Designing a nanobody against a fungal HPt domain-containing protein

Target sequence: MTTFDQLLDMDDEDDHGFSFSIVSNYFEQAEATFKEMDTALNKGDLSELSRLGHFLKGSSAAIGLSKVKKTCERIQNIGNRQDGEERLTEAEALKRIESLLEQVKEEYAEAEAHLKSIYEEAR

Starting nanobody, numbered sequentially rather than by an antibody scheme: QVQLQESGGGLVQPGGSLRLSCAASGDFLFFIGPGWYRQAPGHQRELVAVKDYSGSTNYTESVKGRFTISRDNARKMVYLQMNSLKPEDTAVYYCNAKILLLIDGTLRKEEYWGQGTQVTVSS

Modelled complex:
């Protein structure tokens, strides 16, 4: 059972209001987090970027957004100056996170559109 | 481990305002049905305000029009704005919420209470 299926199973039989409220709160949370990531990137604050990546990884996992989760995990690890087995300088880490932040915003936009279409069809 | 902590209580004149905050800590994901309860000396704990997952709010009759519950999942906060305070609003105020957690690939809803914050309305 996928994580999104588990979320849907928490709904009452005839009402997706609960799962929709969680997904809607996720949209608000994710968009606020992207703005905080932009600010942290402009300050060169790798520690903050790692913390924000970890936060959004967890919430994205809870609603089953695998691409967003994976990209946030990379941001988290690169914020700790690690990319796989590679140890990074601060400058290398910031440059990679800049690219990953653009990537995750695109993955988020695709996921947002998909999730919204699911709830429109269920109506 | 999730914990809820209230703040913002205090002594205020009749007619005054306070804003209570409830901060969630730990590996929390989303508030579900956050609410505020109060207990005056010699009374049972009573519901003050609750926001259900659909976004609808219920208030006890004595606070309607004066109190407003809100939440900010990105900041892990629940608020109670209290306006036009009266001596009968004097009580310990408690935050309550269910929180959505992902534990070993399983979504769970778990209920938490704060320890309370004192609100005193007197001349």
């Amino acid at each position: 059972m996928t994580t999104f299926d588990q979320l849907l199973d928490m709904d009452d039989e005839d009402d997706h209001g609960f799962s929709f409220s969680i997904v809607s709160n996720y949209f608000e949370q994710a968009e606020a987090t992207f703005k905080e990531m932009d600010t942290a990137l402009n300050k060169g604050d790798l520690s903050e970027l790692s913390r924000l990546g970890h936060f959004l990884k967890g919430s994205s996992a809870a609603i089953g957004l695998s691409k967003v989760k994976k990209t946030c995990e990379r941001i988290q690890n690169i914020g700790n100056r690690q990319d796989g087995e590679e140890r990074l300088t601060e400058a290398e880490a910031l440059k990679r996170i800049e690219s990953l932040l653009e990537q995750v915003k695109e993955e988020y936009a695709e996921a947002e559109a998909h999730l919204k279409s699911i709830y429109e069809e269920a109506r | 481990q999730v914990q809820l902590q209230e703040s913002g209580g205090g002594l205020v004149q009749p007619g005054g305002s306070l804003r209570l905050s409830c901060a969630a800590s730990g590996d929390f994901l989303f508030f579900i049905g956050p609410g505020w309860y109060r207990q005056a000396p010699g009374h049972q704990r009573e519901l003050v305000a609750v926001k259900d997952y659909s976004g609808s709010t219920n208030y006890t009759e004595s606070v309607k029009g004066r109190f407003t519950i809100s939440r900010d999942n990105a900041r892990k906060m629940v608020y109670l704005q209290m306006n036009s305070l009266k001596p009968e609003d004097t009580a310990v105020y408690y935050c309550n919420a269910k929180i959505l957690l992902l534990i070993d690939g399983t979504l769970r809803k778990e209920e938490y209470w704060g320890q309370g914050t004192q609100v005193t309305v007197s001349s």

Every structure and binding effect described here is a computed prediction, not a measurement.

1. Q: In the binder's CDR2, Y53 rests against target G17 and F18 and makes a backbone hydrogen bond to S21. Does Y53P bind more tightly or more loosely than the starting design, our baseline?
A: More loosely, the prediction says. Proline only grazes target S21, so losing the aromatic ring's contact with G17 and F18 is the likely cost.

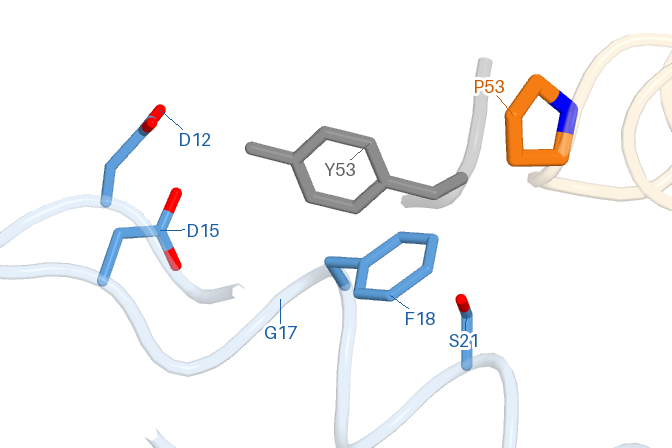
Y53P near target G17, F18 and S21, with the old side chain gray, the new one orange and target residues blue. These views use one predicted model apiece and draw its polar contacts as dashes; the description keeps to bonds found in a majority of the models.

2. Q: Binder F30 lies against target I22, N25, Y26 and Q29, binder L100 against M10 and I22, and binder K109 against M10 and F18. Would binding be better or worse after F30R, L100R and K109V?
A: Far worse in the model, which finds no reliable placement for the binder. Two new charges on largely nonpolar surface are a plausible cause, but this design cannot separate the mutations.

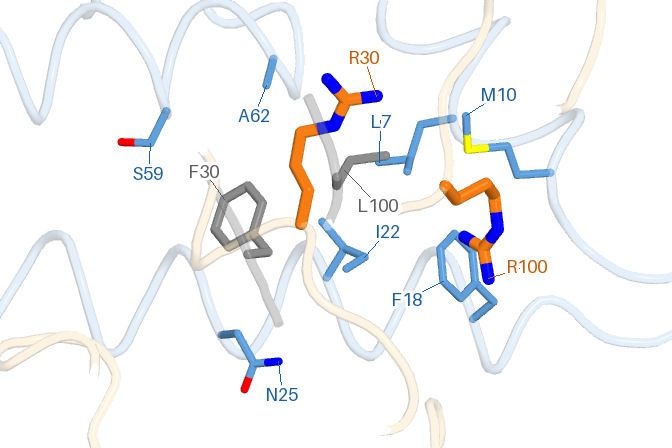
F30R and L100R, laid onto the baseline's pose, near target M10, F18, I22 and N25.

3. Q: Is there any benefit from L100R alone, which replaces the CDR3 leucine touching target M10 and I22?
A: None. It is a large predicted liability, again leaving the binding mode uncertain. This mutation is enough by itself, probably because methionine and isoleucine offer nothing to compensate for burying arginine's charge.

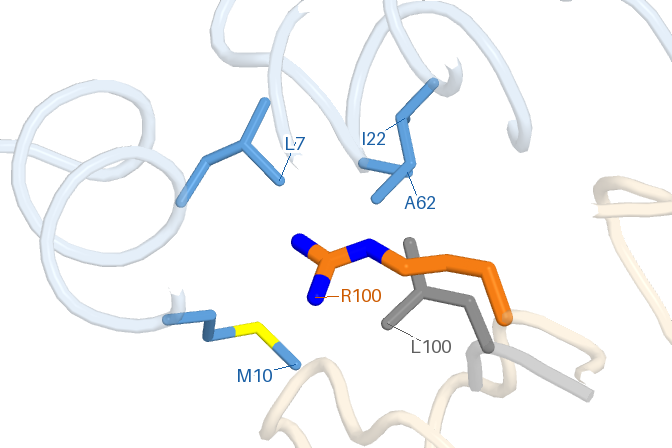
L100R among target L7, M10, I22 and A62.

4. Q: In CDR3, binder L102 leans on target A61. Can L102V be regarded as beneficial?
A: No, it is predicted to be detrimental. Valine keeps no stable contact with the target. It is still hydrophobic, but apparently too short to reach the alanine's small methyl group.

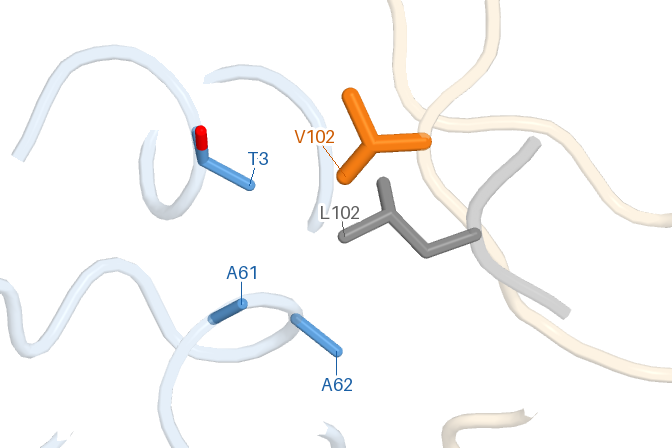
L102V near target T3, A61 and A62.

5. Q: Binder L107 nestles among target T3, Q6, L7, M10 and A62, with a backbone hydrogen bond to Q6. Binder T106 brushes Q6, and L100 meets target M10 and I22. Which binds more strongly, the baseline or a design with L100F, T106I and L107D?
A: The baseline, by a wide predicted margin, and the variant cannot be placed with confidence. Aspartate in a mostly nonpolar pocket is a natural suspect, though the bulkier phenylalanine may also crowd the site.

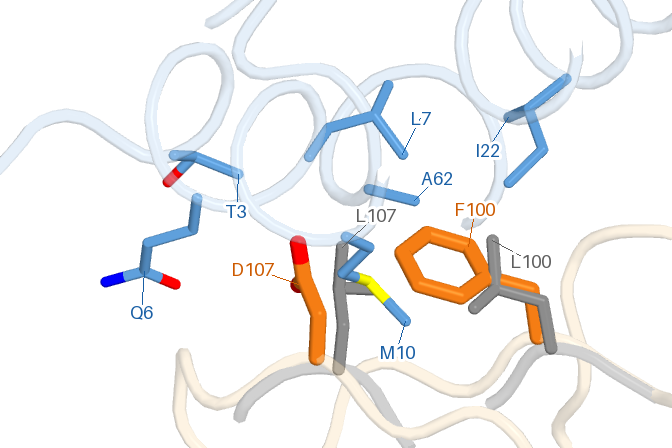
L107D and L100F beside target Q6, L7, M10 and I22.

6. Q: L102G removes the binder side chain that reaches target A61. Is binding tighter or looser than the baseline's?
A: Looser, as modelled. Glycine makes no lasting contact. Elsewhere, gains such as binder I32 meeting target I22 come with losses, including binder L107 leaving target T3. The missing side chain, and perhaps a floppier loop, could explain the decline.

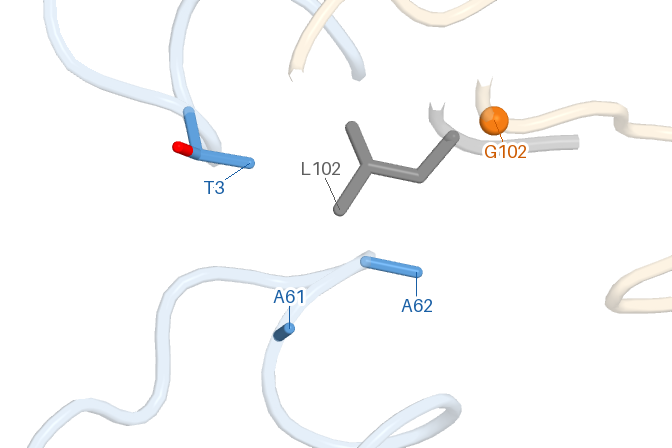
L102G with target T3, A61 and A62.

7. Q: Binder L102 contacts target A61, while binder R108 only skims M10. Would L102S with R108K bind better or worse?
A: Worse, by prediction. Lysine skims target M10 as arginine does, but serine finds no steady partner. Binder I32 gains target I22, while binder Y53, R71 and K76 lose contacts. Given the other mutations at 102, losing the hydrophobic reach to A61 is the likelier cause.

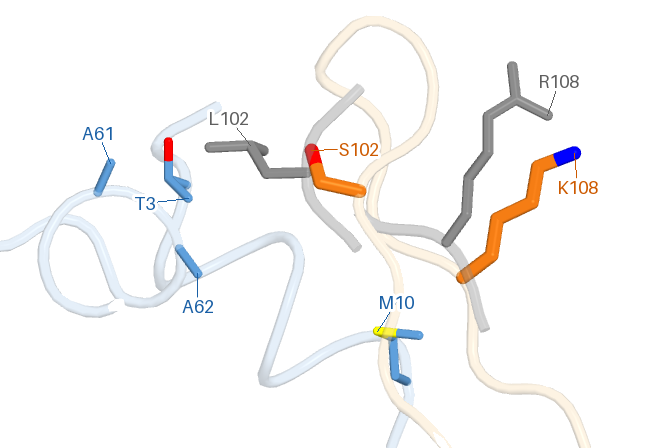
L102S and R108K near target T3, M10, A61 and A62.

8. Q: Binder F30 covers target I22, N25, Y26 and Q29, and binder Y53 meets G17, F18 and S21. Any benefit from F30G with Y53F?
A: None, the pair is a computed liability. F53 still lies against the same target residues, whereas G30 holds on to nothing. That points toward the missing ring at 30, without isolating it.

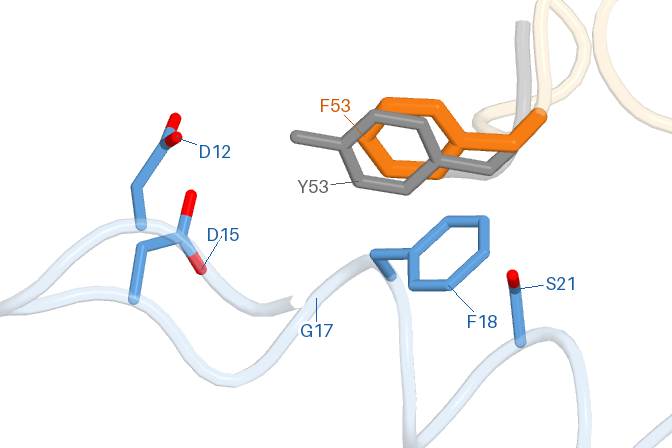
Y53F beside target G17, F18 and S21.

9. Q: Binder L29 touches target G58 and A62, binder I32 touches F18, and binder L100 touches M10 and I22. Do L29V, I32K and L100I together help engage the target?
A: No, they are expected to hurt. V29 shifts to target I22 and S59, I100 keeps its partners and adds F18, and K32 has no stable contact. Binder F31 moves onto target F18 and I22, while binder F30 loses I22 and Y26. The new charge or the broader CDR1 rearrangement may be responsible.

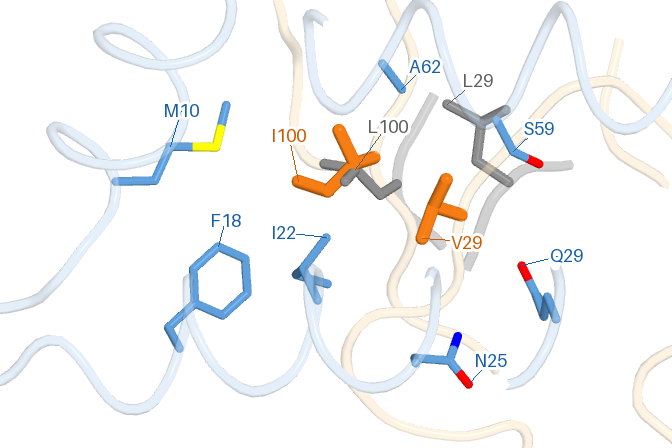
L29V and L100I near target M10, F18, I22 and S59.

10. Q: Binder I32 and Y53 both touch target F18, with Y53 also meeting G17 and S21. Rank I32V plus Y53F against the baseline: which binds more strongly?
A: Neither; the predictions look about equivalent, and the baseline stays. V32 contacts target F18 and I22, and F53 keeps G17 and F18 without the hydrogen bond to S21. Nonpolar coverage seems to matter more here than tyrosine's hydroxyl.

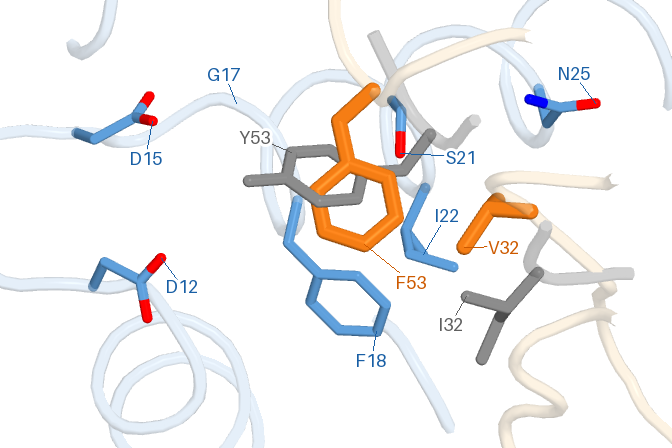
Y53F and I32V around target G17, F18, S21 and I22.

11. Q: F30Y adds a hydroxyl to the binder ring lying on target I22, N25, Y26 and Q29. Does this design bind more tightly or more loosely?
A: Neither; it is predicted to bind about as well, and is not kept. Y30 sits against target I22 and S59, so its new contact may offset those it gives up.

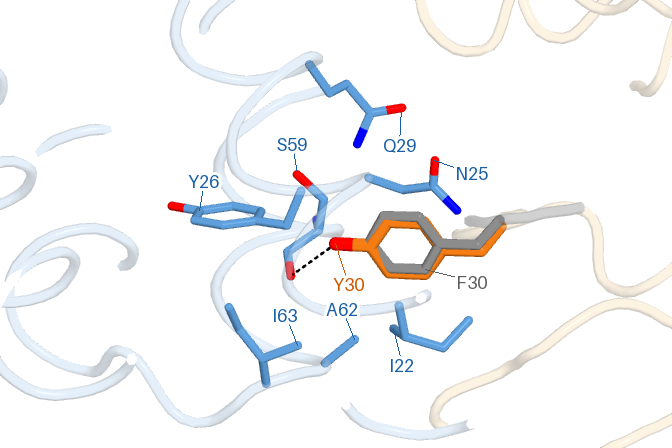
F30Y among target I22, N25, Y26, Q29 and S59.

12. Q: Binder L29 meets target G58 and A62, binder L100 meets M10 and I22, and binder L107 fills the pocket around Q6, L7 and M10. Is binding better or worse after L29I, L100P and L107V?
A: Much worse in the computation, with no trustworthy structure for the complex. Proline may distort CDR3 and valine may underfill the pocket, but there are no dependable contacts to test either idea.

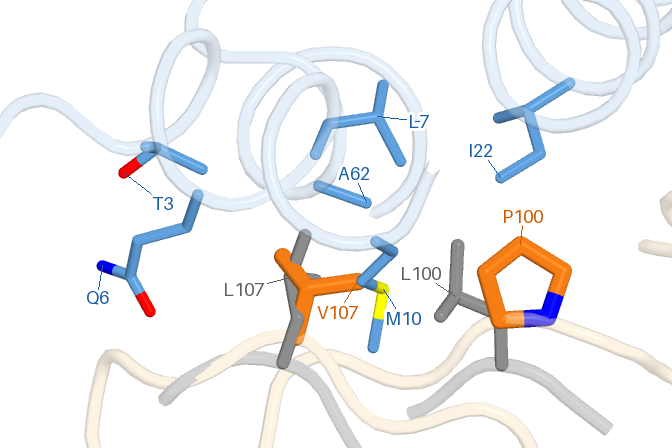
L107V and L100P near target Q6, L7, M10 and I22.

13. Q: Binder Y53 rests on target G17 and F18, while binder L100 and L107 share target M10 and reach I22 and L7, respectively. Any benefit from Y53F, L100G and L107S?
A: None. Predicted binding falls sharply, and the binder's position is unresolved. Since design 10 tolerates Y53F, stripping away both leucine side chains is the more probable cause.

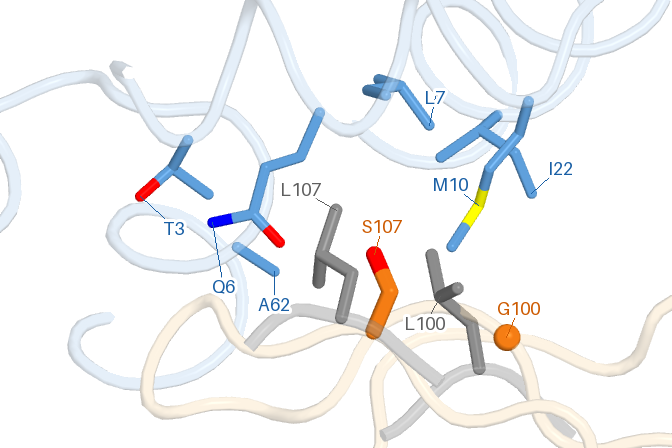
L107S and L100G, overlaid on the baseline's pose, with target Q6, L7, M10 and I22.

14. Q: Binder F28 and L101 have no steady target contact, and binder G105 makes a backbone hydrogen bond to target Q6. Can F28W, L101R and G105N be regarded as beneficial?
A: Yes, they are predicted to be, and this design becomes the baseline. N105 keeps the bond, while W28 and R101 still lack stable partners. Binder N73 gains target E28, and hydrogen bonds from binder Y53 and R71 disappear. These contacts do not explain the gain, and no single mutation can claim it.

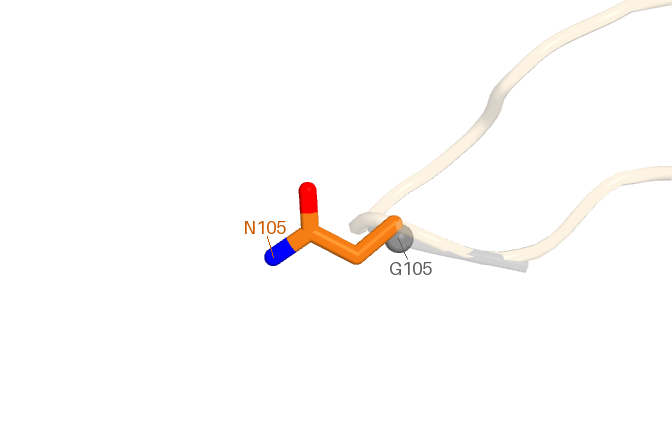
G105N, with no target residue close enough to be drawn.

15. Q: In the new baseline, binder F30 still covers target I22, N25, Y26 and Q29, and binder L102 touches A61. Which binds more strongly, this baseline or one with F30Y and L102Q?
A: The baseline is predicted to be far stronger. Y30 contacts target I22, Y26 and S59 and hydrogen bonds to the S59 backbone, while Q102 merely brushes T3 and A61. F30Y alone is neutral on the starting design, so suspicion falls on the polar glutamine, though the combination or the changed background could matter.

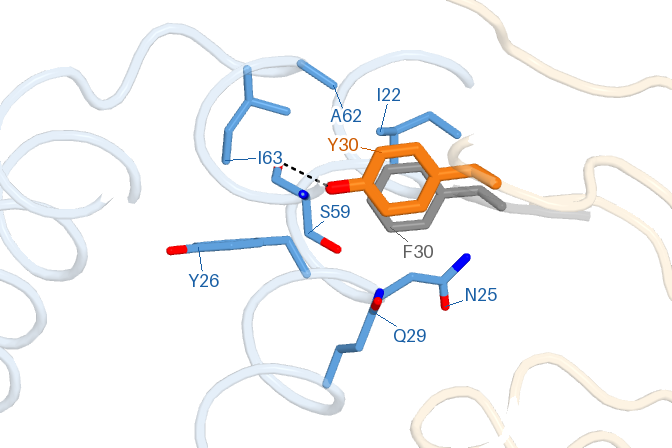
F30Y beside target I22, Y26, S59 and I63.

16. Q: Binder L29 now rests on target G58 and S59, while binder E110 has no consistent contact. Do L29A and E110D make binding tighter or looser?
A: Tighter, according to the model, and both are carried forward. A29 only grazes target Q29, G58, S59 and A62, and D110 stays unengaged. Binder F30 gains target S59, and binder K76 hydrogen bonds to S59 and the F55 backbone, although binder K109 leaves M10 and F18. A smaller residue at 29 may make room for its neighbors, but E110D could also contribute.

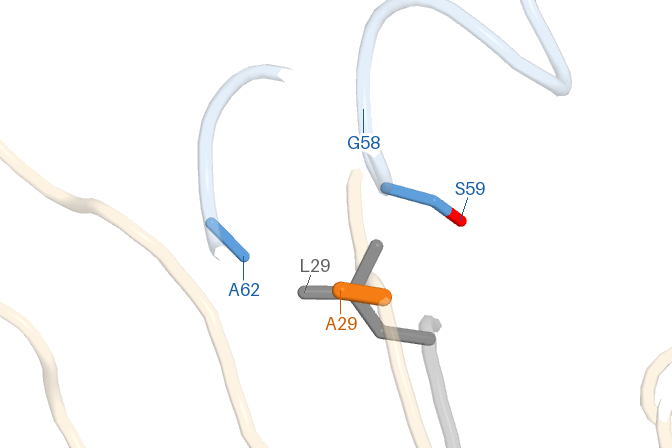
L29A next to target G58, S59 and A62.

17. Q: In CDR2, binder S56 makes no stable contact with the target. Would binding be better or worse after S56A?
A: Better, by prediction, so this is the new baseline. A56 has no steady partner either. Elsewhere, binder W28 settles on target F55, and binder A29 meets S59 and makes a backbone hydrogen bond to Q29, while binder N73 and K76 lose hydrogen bonds. The effect seems indirect, and the contacts do not reveal how it arises.

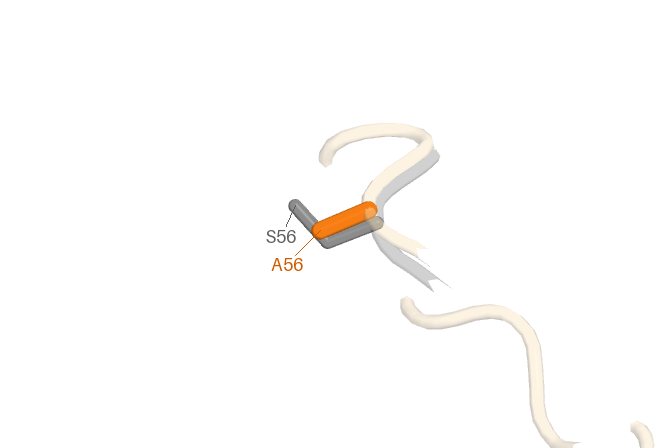
S56A, with no target residue near enough to be shown.

18. Q: Binder T106 lightly touches target Q6. Any benefit from T106L?
A: None. It is a predicted liability, and the baseline stays. Leucine touches Q6 just as lightly. Binder W28 and A29 lose their packing against target F55 and S59, and binder K76 trades a hydrogen bond to T33 for one to S59. The extra bulk apparently gains nothing locally and may shift how the binder sits.

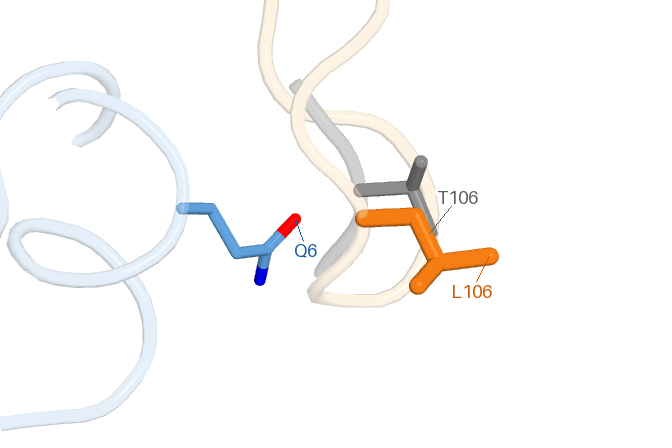
T106L beside target Q6.

The best overall is design 17, which carries F28W, L29A, S56A, L101R, G105N and E110D. Its interface is modelled with confidence, and it is predicted to bind far better than the start.

Final sequence: QVQLQESGGGLVQPGGSLRLSCAASGDWAFFIGPGWYRQAPGHQRELVAVKDYSGATNYTESVKGRFTISRDNARKMVYLQMNSLKPEDTAVYYCNAKILRLIDNTLRKDEYWGQGTQVTVSS

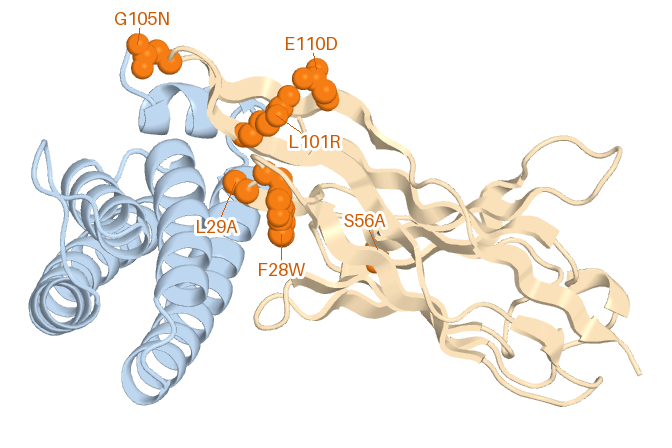
The whole final complex, with the target pale blue, the binder pale orange and side chains that differ from the start as orange spheres.

The predictions favor a binder that keeps three CDR3 leucines: L100 on target M10 and I22, L102 on target A61, and L107 among target T3, Q6, L7, M10 and A62. Every design altering one of them fares worse, although L107 is never changed alone. They also favor aromatic rings at binder 30, against target I22, and at binder 53, against G17 and F18, with a nonpolar residue at 32 beside target F18.

Polar contacts complete the final model. Binder N105 and L107 make backbone hydrogen bonds to target Q6, binder D27 bonds to H54, and framework N73 bonds to target N25 and E28. Framework K76 bonds to target T33 and forms a salt bridge with E36. Alanine is favored at binder 56, while W28 on target F55 and A29 on target S59 are supported only in combination with other mutations. The predictions argue against arginine at 100, shorter or polar residues at 102, proline at 53 and leucine at 106, and more tentatively against glycine at 30, lysine at 32 and small or charged residues at 107.